The starting design was an 88-residue minibinder against a bacterial TIGR04076 family protein.

Target sequence: MQARITVIKKAFHQDIIVKYFPERLGQAGVCSVFEEDQTFVVDGPFPSKPDGFCDWAWTDIHKVVALTMMGANPTPGTQFSCCSDGLRPVTFRIQRIEE

Starting design: SKYNARYLYGNKEKVKRELREFGKEIGKLAGFEPDFADNMVEFFDEVGKDPDSAAFAFEYLMDLLTFQLRQSPYLLRKIDAFAEKYPA

Predicted structure:
């Protein structure tokens, strides 16, 4: 059983930074670990973090990856999840795939 | 673990049958893909290669279902009732 993870959106909440953390504007920008449309393939049954995947994001989404590869989702075997970065979150599409 | 590792591993074939029956029921009610029960049993079988791993695999599966079905008090009660068959 396998799943594909696709980086579908990189967000940056500049308004929150300006209001609450203006000292961080020089560090401003979207996530630098992932590229938009970047893909990863995960093999089951127990999902291991693929090379180059952010440790924090993996902690946030690995359960959705496991659920998706087992088919514990509405058809057509697609789910969405995101990392827990409140200022520059990355959103993923997780798809069940056949080998 | 929240579950009896010796029991889960020592009775692995019985646990697999019960997981399959539960997986078919919960999967149908939740609208999961038709092979979900088989995939859940495969997960338990391949991960649960010793008592501690069997307890881990079982707990991980219950946590996954609890997370996925968190919006349904009815289905959460079914998960809890099933898991209570395998106390620590």
């Amino acid at each position: 059983m396998q799943a594909r993870i696709t980086v579908i959106k990189k967000a940056f909440h500049q308004d929150i930074i300006v209001k609450y953390f203006p000292e961080r504007l020089g560090q401003a920008g979207v996530c630098s670990v992932f590229e938009e449309d970047q893909t990863f393939v995960v093999d089951g049954p127990f999902p291991s973090k693929p090379d180059g995947f952010c440790d924090w994001a993996w902690t946030d989404i690995h359960k959705v990856v496991a659920l998706t590869m087992m088919g514990a989702n509405p058809t057509p075997g697609t789910q969405f999840s995101c990392c827990s970065d409140g200022l520059r979150p990355v959103t993923f599409r997780i798809q069940r795939i056949e080998e | 673990s929240k579950y009896n590792a010796r029991y889960l591993y020592g009775n692995k074939e019985k646990v697999k049958r019960e997981l399959r029956e539960f997986g078919k029921e919960i999967g149908k009610l939740a609208g999961f893909e038709p092979d979900f029960a088989d995939n859940m049993v495969e997960f338990f079988d391949e991960v649960g290669k010793d008592p501690d791993s069997a307890a881990f695999a079982f707990e991980y599966l219950m946590d996954l279902l609890t997370f996925q079905l968190r919006q349904s008090p009815y289905l959460l009660r079914k998960i809890d009732a099933f898991a209570e068959k395998y106390p620590a």

All structures and binding changes described here were predicted by a model, not observed experimentally.

The binder's second and third helices lay across a largely nonpolar patch formed by target Pro45, Phe46, Ala66, Leu67 and Met70. A binder loop ran alongside target Gly71 to Asn73, and its Glu33 and Asp35 formed salt bridges with target Arg96. This design was the first baseline, the best design so far, on which each mutant was built and against which it was judged. All mutations were in the binder.

## Mutant 1

Isoleucine in place of Phe32, tyrosine in place of Phe56 and glutamate in place of Gln68 were predicted to weaken binding greatly. Ile32 no longer reached target Asn73, while Tyr56 stayed against target Phe46. Glu68, lacking glutamine's amide donor, lost the hydrogen bonds to target Gln79 and the Ala72 backbone. This mutant alone could not separate the three effects.

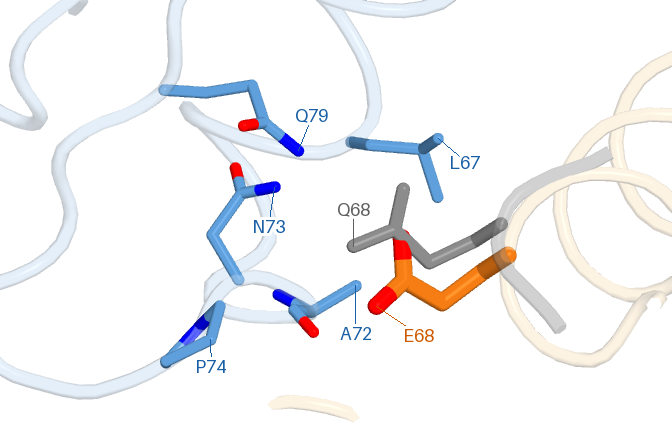
Glutamate (orange) in place of Gln68 (gray), with target Leu67, Ala72 and Gln79 in blue. The close-ups each come from a single predicted structure, whose polar contacts are dashed; the discussion ignores those that don't recur across predictions.

## Mutant 2

Isoleucine in place of Phe36 was expected to hurt. The helix 2 ring had covered target Met70, Gly71 and Ala72, whereas isoleucine missed Gly71. A flat ring probably suited this stretch of backbone better than a smaller, branched side chain.

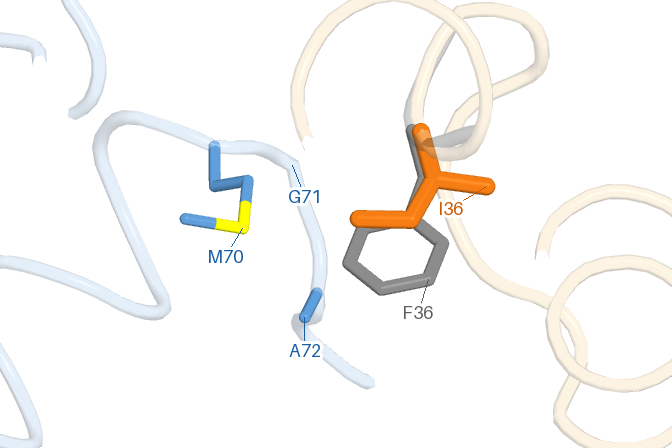
Isoleucine in place of Phe36, beside target Met70, Gly71 and Ala72.

## Mutant 3

With arginine in place of Leu61, the modelled interaction got much weaker. Arg61 still met target Met70 from helix 3, but binder Asn39 lost its packing against target Met1 and Met70, and binder Glu42 left Met1. A long, charged side chain in this nonpolar spot may have disturbed helix 2.

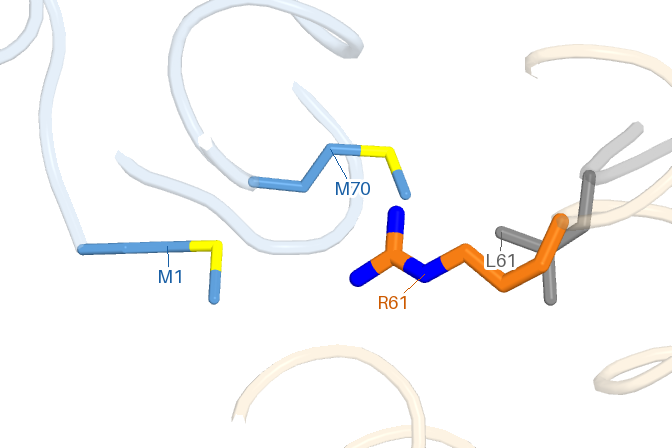
Arginine in place of Leu61, with target Met1 and Met70.

## Mutant 4

Lysine in place of Glu33, aspartate in place of Glu42 and leucine in place of Phe56 had a negative predicted effect. Lys33 kept its backbone hydrogen bond to target Gly71, but reversing the charge removed the salt bridge to target Arg96. The shorter Asp42 and Leu56 lost steady contact with target Met1 and Phe46, respectively. Any of these losses could have contributed.

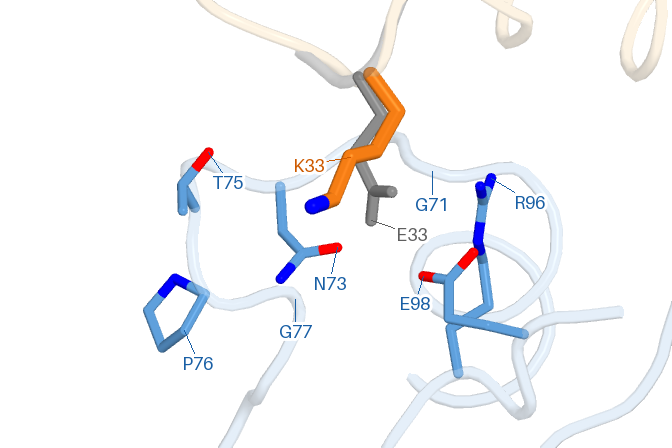
Lysine in place of Glu33, near target Gly71 and Arg96.

## Mutant 5

Asparagine in place of Phe43, lysine in place of Glu46 and asparagine in place of Gln68 were predicted to destabilize the complex. Asn43 gained a hydrogen bond to the target Pro45 backbone but gave up target Phe46 and Met70. Lys46 stayed on target Pro45, and Asn68 lost the bond to target Gln79. The new polar contact apparently did not repay these losses.

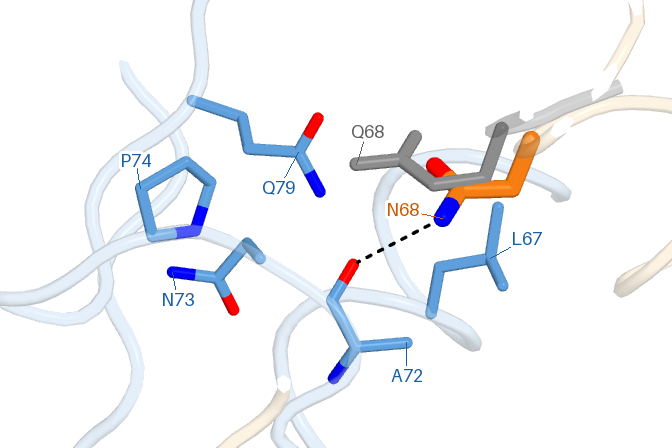
Asparagine in place of Gln68, with target Leu67, Ala72 and Gln79.

## Mutant 6

Tryptophan in place of Phe32, glutamine in place of Glu33 and valine in place of Leu64 were predicted to strengthen binding. Trp32 laid a larger ring on target Ala72 and Asn73. Gln33 traded the salt bridge with target Arg96 for a hydrogen bond to the Asn73 backbone. Binder Val64 kept target Lys63 and Leu67 but lost Ala66, and binder Phe67 drew back from the target. A better loop fit may have outweighed the reduced helix packing, though no mutation was isolated. All three were carried into the new baseline.

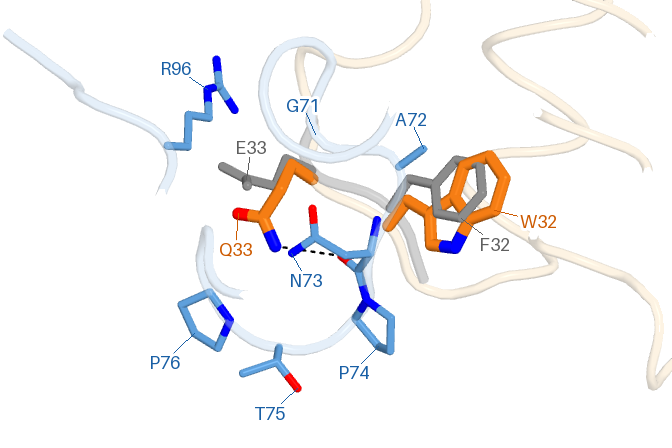
Glutamine in place of Glu33 and tryptophan in place of Phe32, near target Gly71, Ala72, Asn73 and Arg96.

## Mutant 7

Tryptophan in place of Phe36, glycine in place of Asp63 and arginine in place of Phe67 were expected to hurt. Trp36 kept the same partners, Gly63 lost a faint contact with target Lys63, and Arg67, like Phe67, only grazed target Val64 and Leu67. These contacts explained little, although glycine may have loosened helix 3.

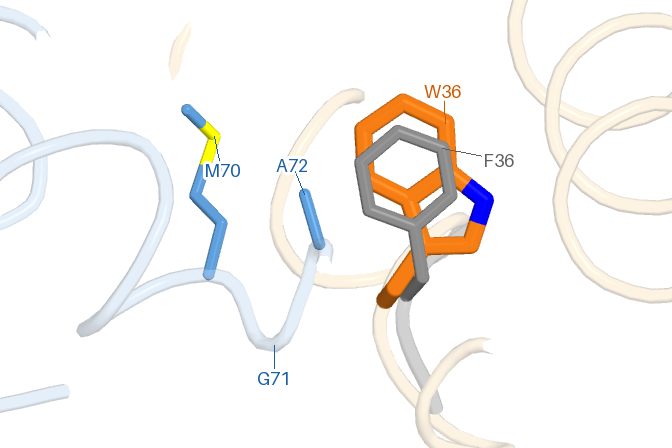
Tryptophan in place of Phe36, beside target Met70, Gly71 and Ala72.

## Mutant 8

The predicted effect of leucine in place of Gln33, arginine in place of Glu46 and alanine in place of Leu61 was strongly negative. The old residues had contacted target Gly71 and Asn73, Pro45, and Met70, respectively. The model could not place this mutant reliably, so the cause stayed unresolved.

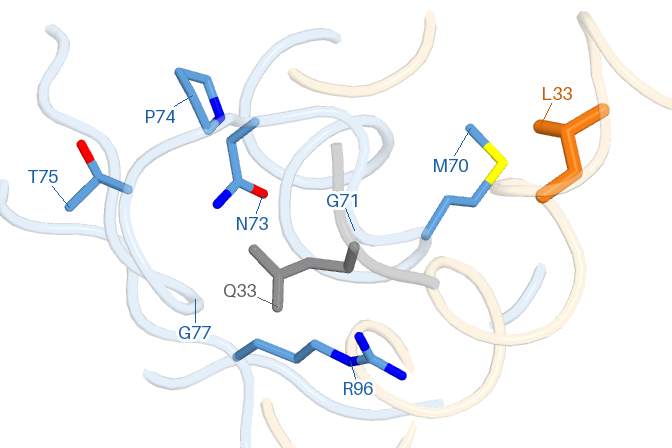
Leucine in place of Gln33, overlaid on the baseline pose near target Gly71, Asn73 and Arg96.

## Mutant 9

With arginine in place of Val64, the modelled interaction got stronger. Arg64 retained target Lys63 and Leu67, reached the target's own Val64 and hydrogen-bonded to target Gln79. Its long stem probably supplied packing while its tip found a polar partner. Binder Val47 also gained target Phe46, and binder Leu65 replaced Gln68 against target Leu67. This mutant became the baseline.

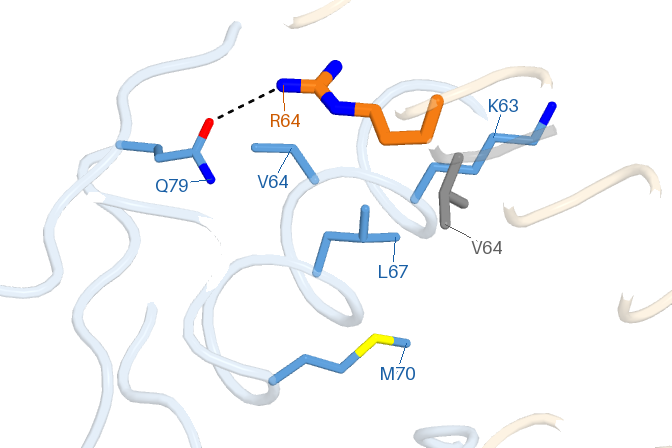
Arginine in place of binder Val64, with target Lys63, Val64, Leu67 and Gln79.

## Mutant 10

Serine in place of Trp32, isoleucine in place of Met40 and tryptophan in place of Phe43 were predicted to destabilize the complex severely. Trp32 had covered target Ala72 and Asn73, Met40 had skimmed target Met70, and Phe43 had rested on target Pro45, Phe46 and Met70. Removing one ring and enlarging another may have spoiled the fit, but no dependable binding arrangement emerged to check this.

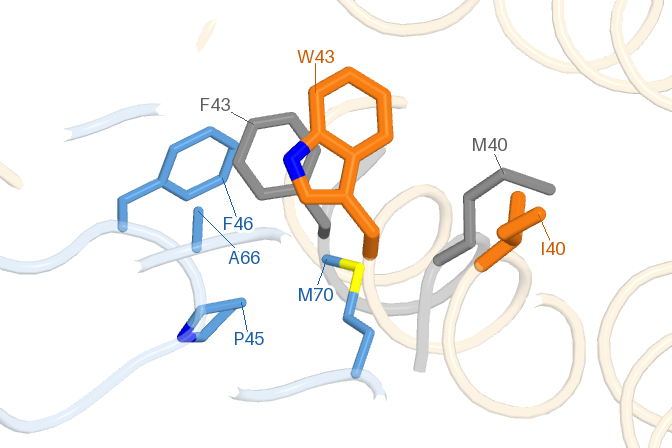
Tryptophan in place of Phe43 and isoleucine in place of Met40, with target Pro45, Phe46 and Met70.

## Mutant 11

Alanine in place of Gly31 was predicted to weaken binding sharply. Either residue only brushed target Asn73 and Pro74. However, binder Gln33 lost its backbone bond to target Asn73, Arg64 its bond to target Gln79, and Leu65 its contact with target Leu67. Glycine probably allowed a loop shape that alanine could not easily adopt.

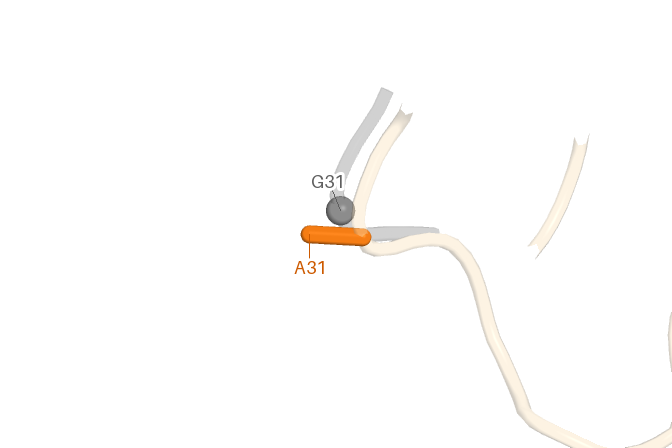
Alanine in place of Gly31, with no target residue near enough to be drawn.

## Mutant 12

Glutamate in place of Asp35 had an essentially neutral predicted effect. Both acids formed the salt bridge with target Arg96, suggesting that this loop position tolerated the extra length. The baseline kept Asp35.

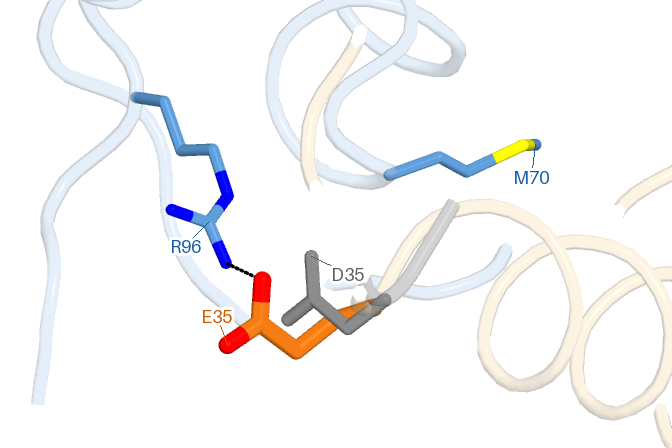
Glutamate in place of Asp35, near target Met70 and Arg96.

## Mutant 13

Aspartate in place of Asn39, proline in place of Met40 and phenylalanine in place of Leu61 were expected to hurt badly. All three old residues had bordered target Met70, with Asn39 hydrogen-bonding to its backbone. The mutant's placement was too uncertain to assign contacts. Losing the amide, straining helix 2 with proline and crowding Met70 were all plausible causes.

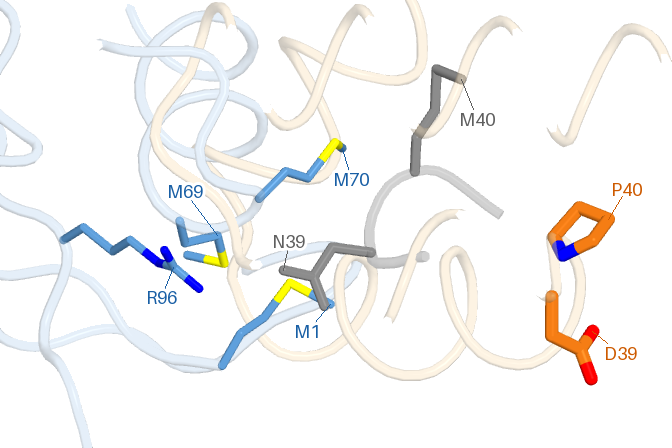
Aspartate in place of Asn39 and proline in place of Met40, overlaid on the baseline pose near target Met1, Met69 and Met70.

## Mutant 14

With phenylalanine in place of Met40, aspartate in place of Glu42 and tyrosine in place of Phe56, the modelled interaction got far weaker. Position 40 remained marginal to target Met70, Asp42 lost target Met1, and Tyr56 stayed on target Phe46. These modest changes did not explain so large a drop.

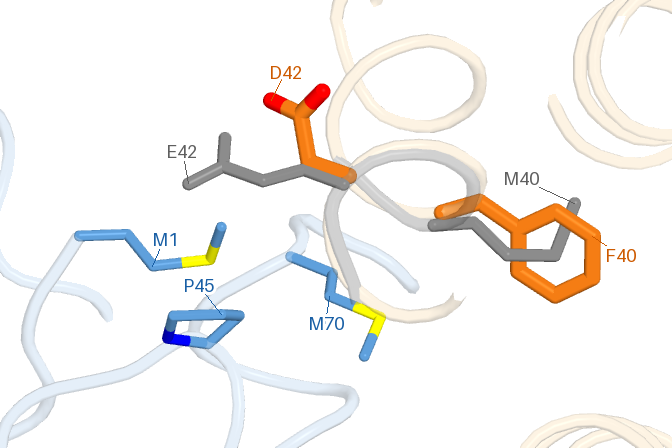
Aspartate in place of Glu42 and phenylalanine in place of Met40, with target Met1, Pro45 and Met70.

## Mutant 15

Isoleucine in place of Tyr60 was predicted to destabilize the complex greatly. Tyrosine had nestled among target Phe46, His62, Lys63 and Ala66, hydrogen-bonding to the His62 side chain and the backbones of His62 and Lys63. Isoleucine made no lasting contact, presumably because it lacked both the reach and the hydroxyl.

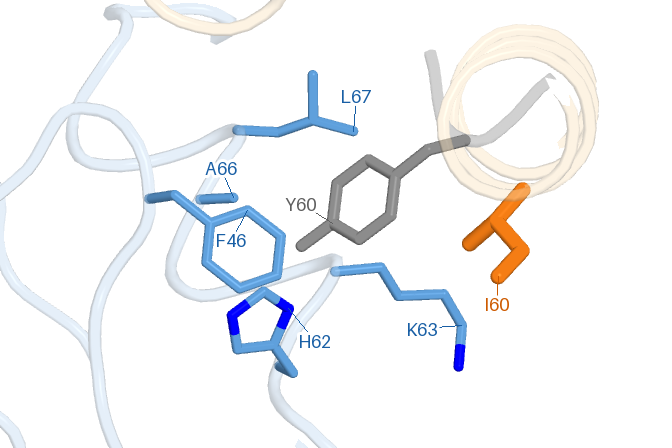
Isoleucine in place of Tyr60, with target Phe46, His62, Lys63 and Ala66.

## Mutant 16

Tyrosine in place of Phe56 had a strongly negative predicted effect. The ring still met target Phe46, but binder Val47 lost that residue, and binder Tyr60 lost its packing on target Lys63 and its bond to the His62 backbone. The added hydroxyl probably disturbed this nonpolar cluster, and may also have contributed in mutants 1 and 14.

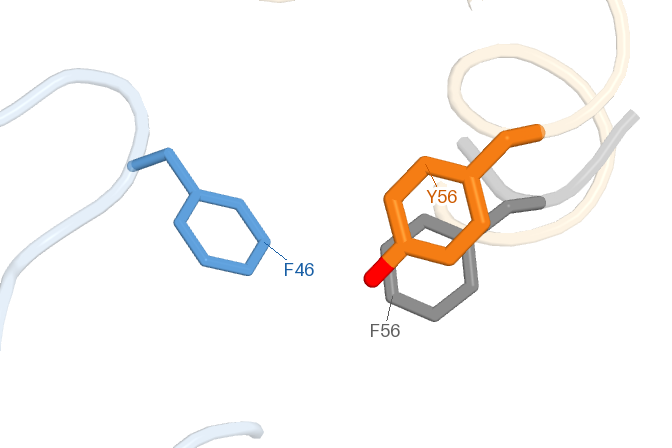
Tyrosine in place of Phe56, beside target Phe46.

## The final design and what the target wants

The best design was mutant 9, carrying tryptophan in place of Phe32, glutamine in place of Glu33 and arginine in place of the original Leu64. It was predicted to bind more strongly than the start, with a confidently modelled interface.

Final sequence: SKYNARYLYGNKEKVKRELREFGKEIGKLAGWQPDFADNMVEFFDEVGKDPDSAAFAFEYLMDRLTFQLRQSPYLLRKIDAFAEKYPA

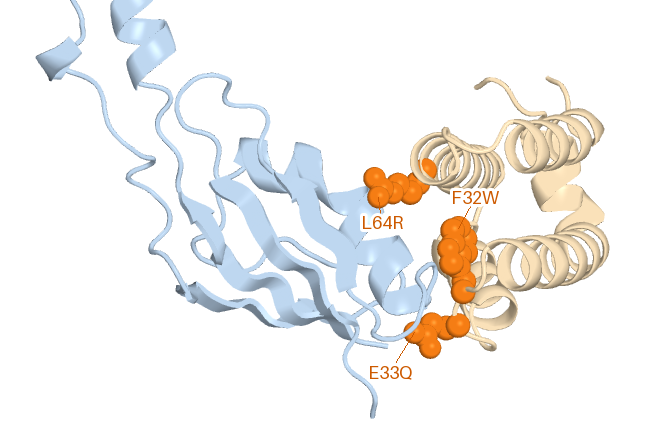
The final complex, with the target pale blue, the binder pale orange and side chains that differ from the start as orange spheres.

The predictions favored nonpolar cover for target Phe46 and Met70, supplied by binder Phe36, Phe43, Phe56 and Leu61. Beside it, they favored side chains that both pack and hydrogen-bond: Tyr60 at target His62, and Arg64 reaching target Gln79. Binder Asn39 and Gln68 added amide hydrogen bonds, though neither was tested alone. The favored loop had glycine at 31, a large aromatic at 32, glutamine at 33 and either acid at 35 facing target Arg96, with the evidence for 32 and 33 coming only from combined mutations.

The predictions argued most clearly against alanine at 31, a hydroxyl on the ring at 56, arginine at 61 and isoleucine at 60, and less strongly against isoleucine at 36.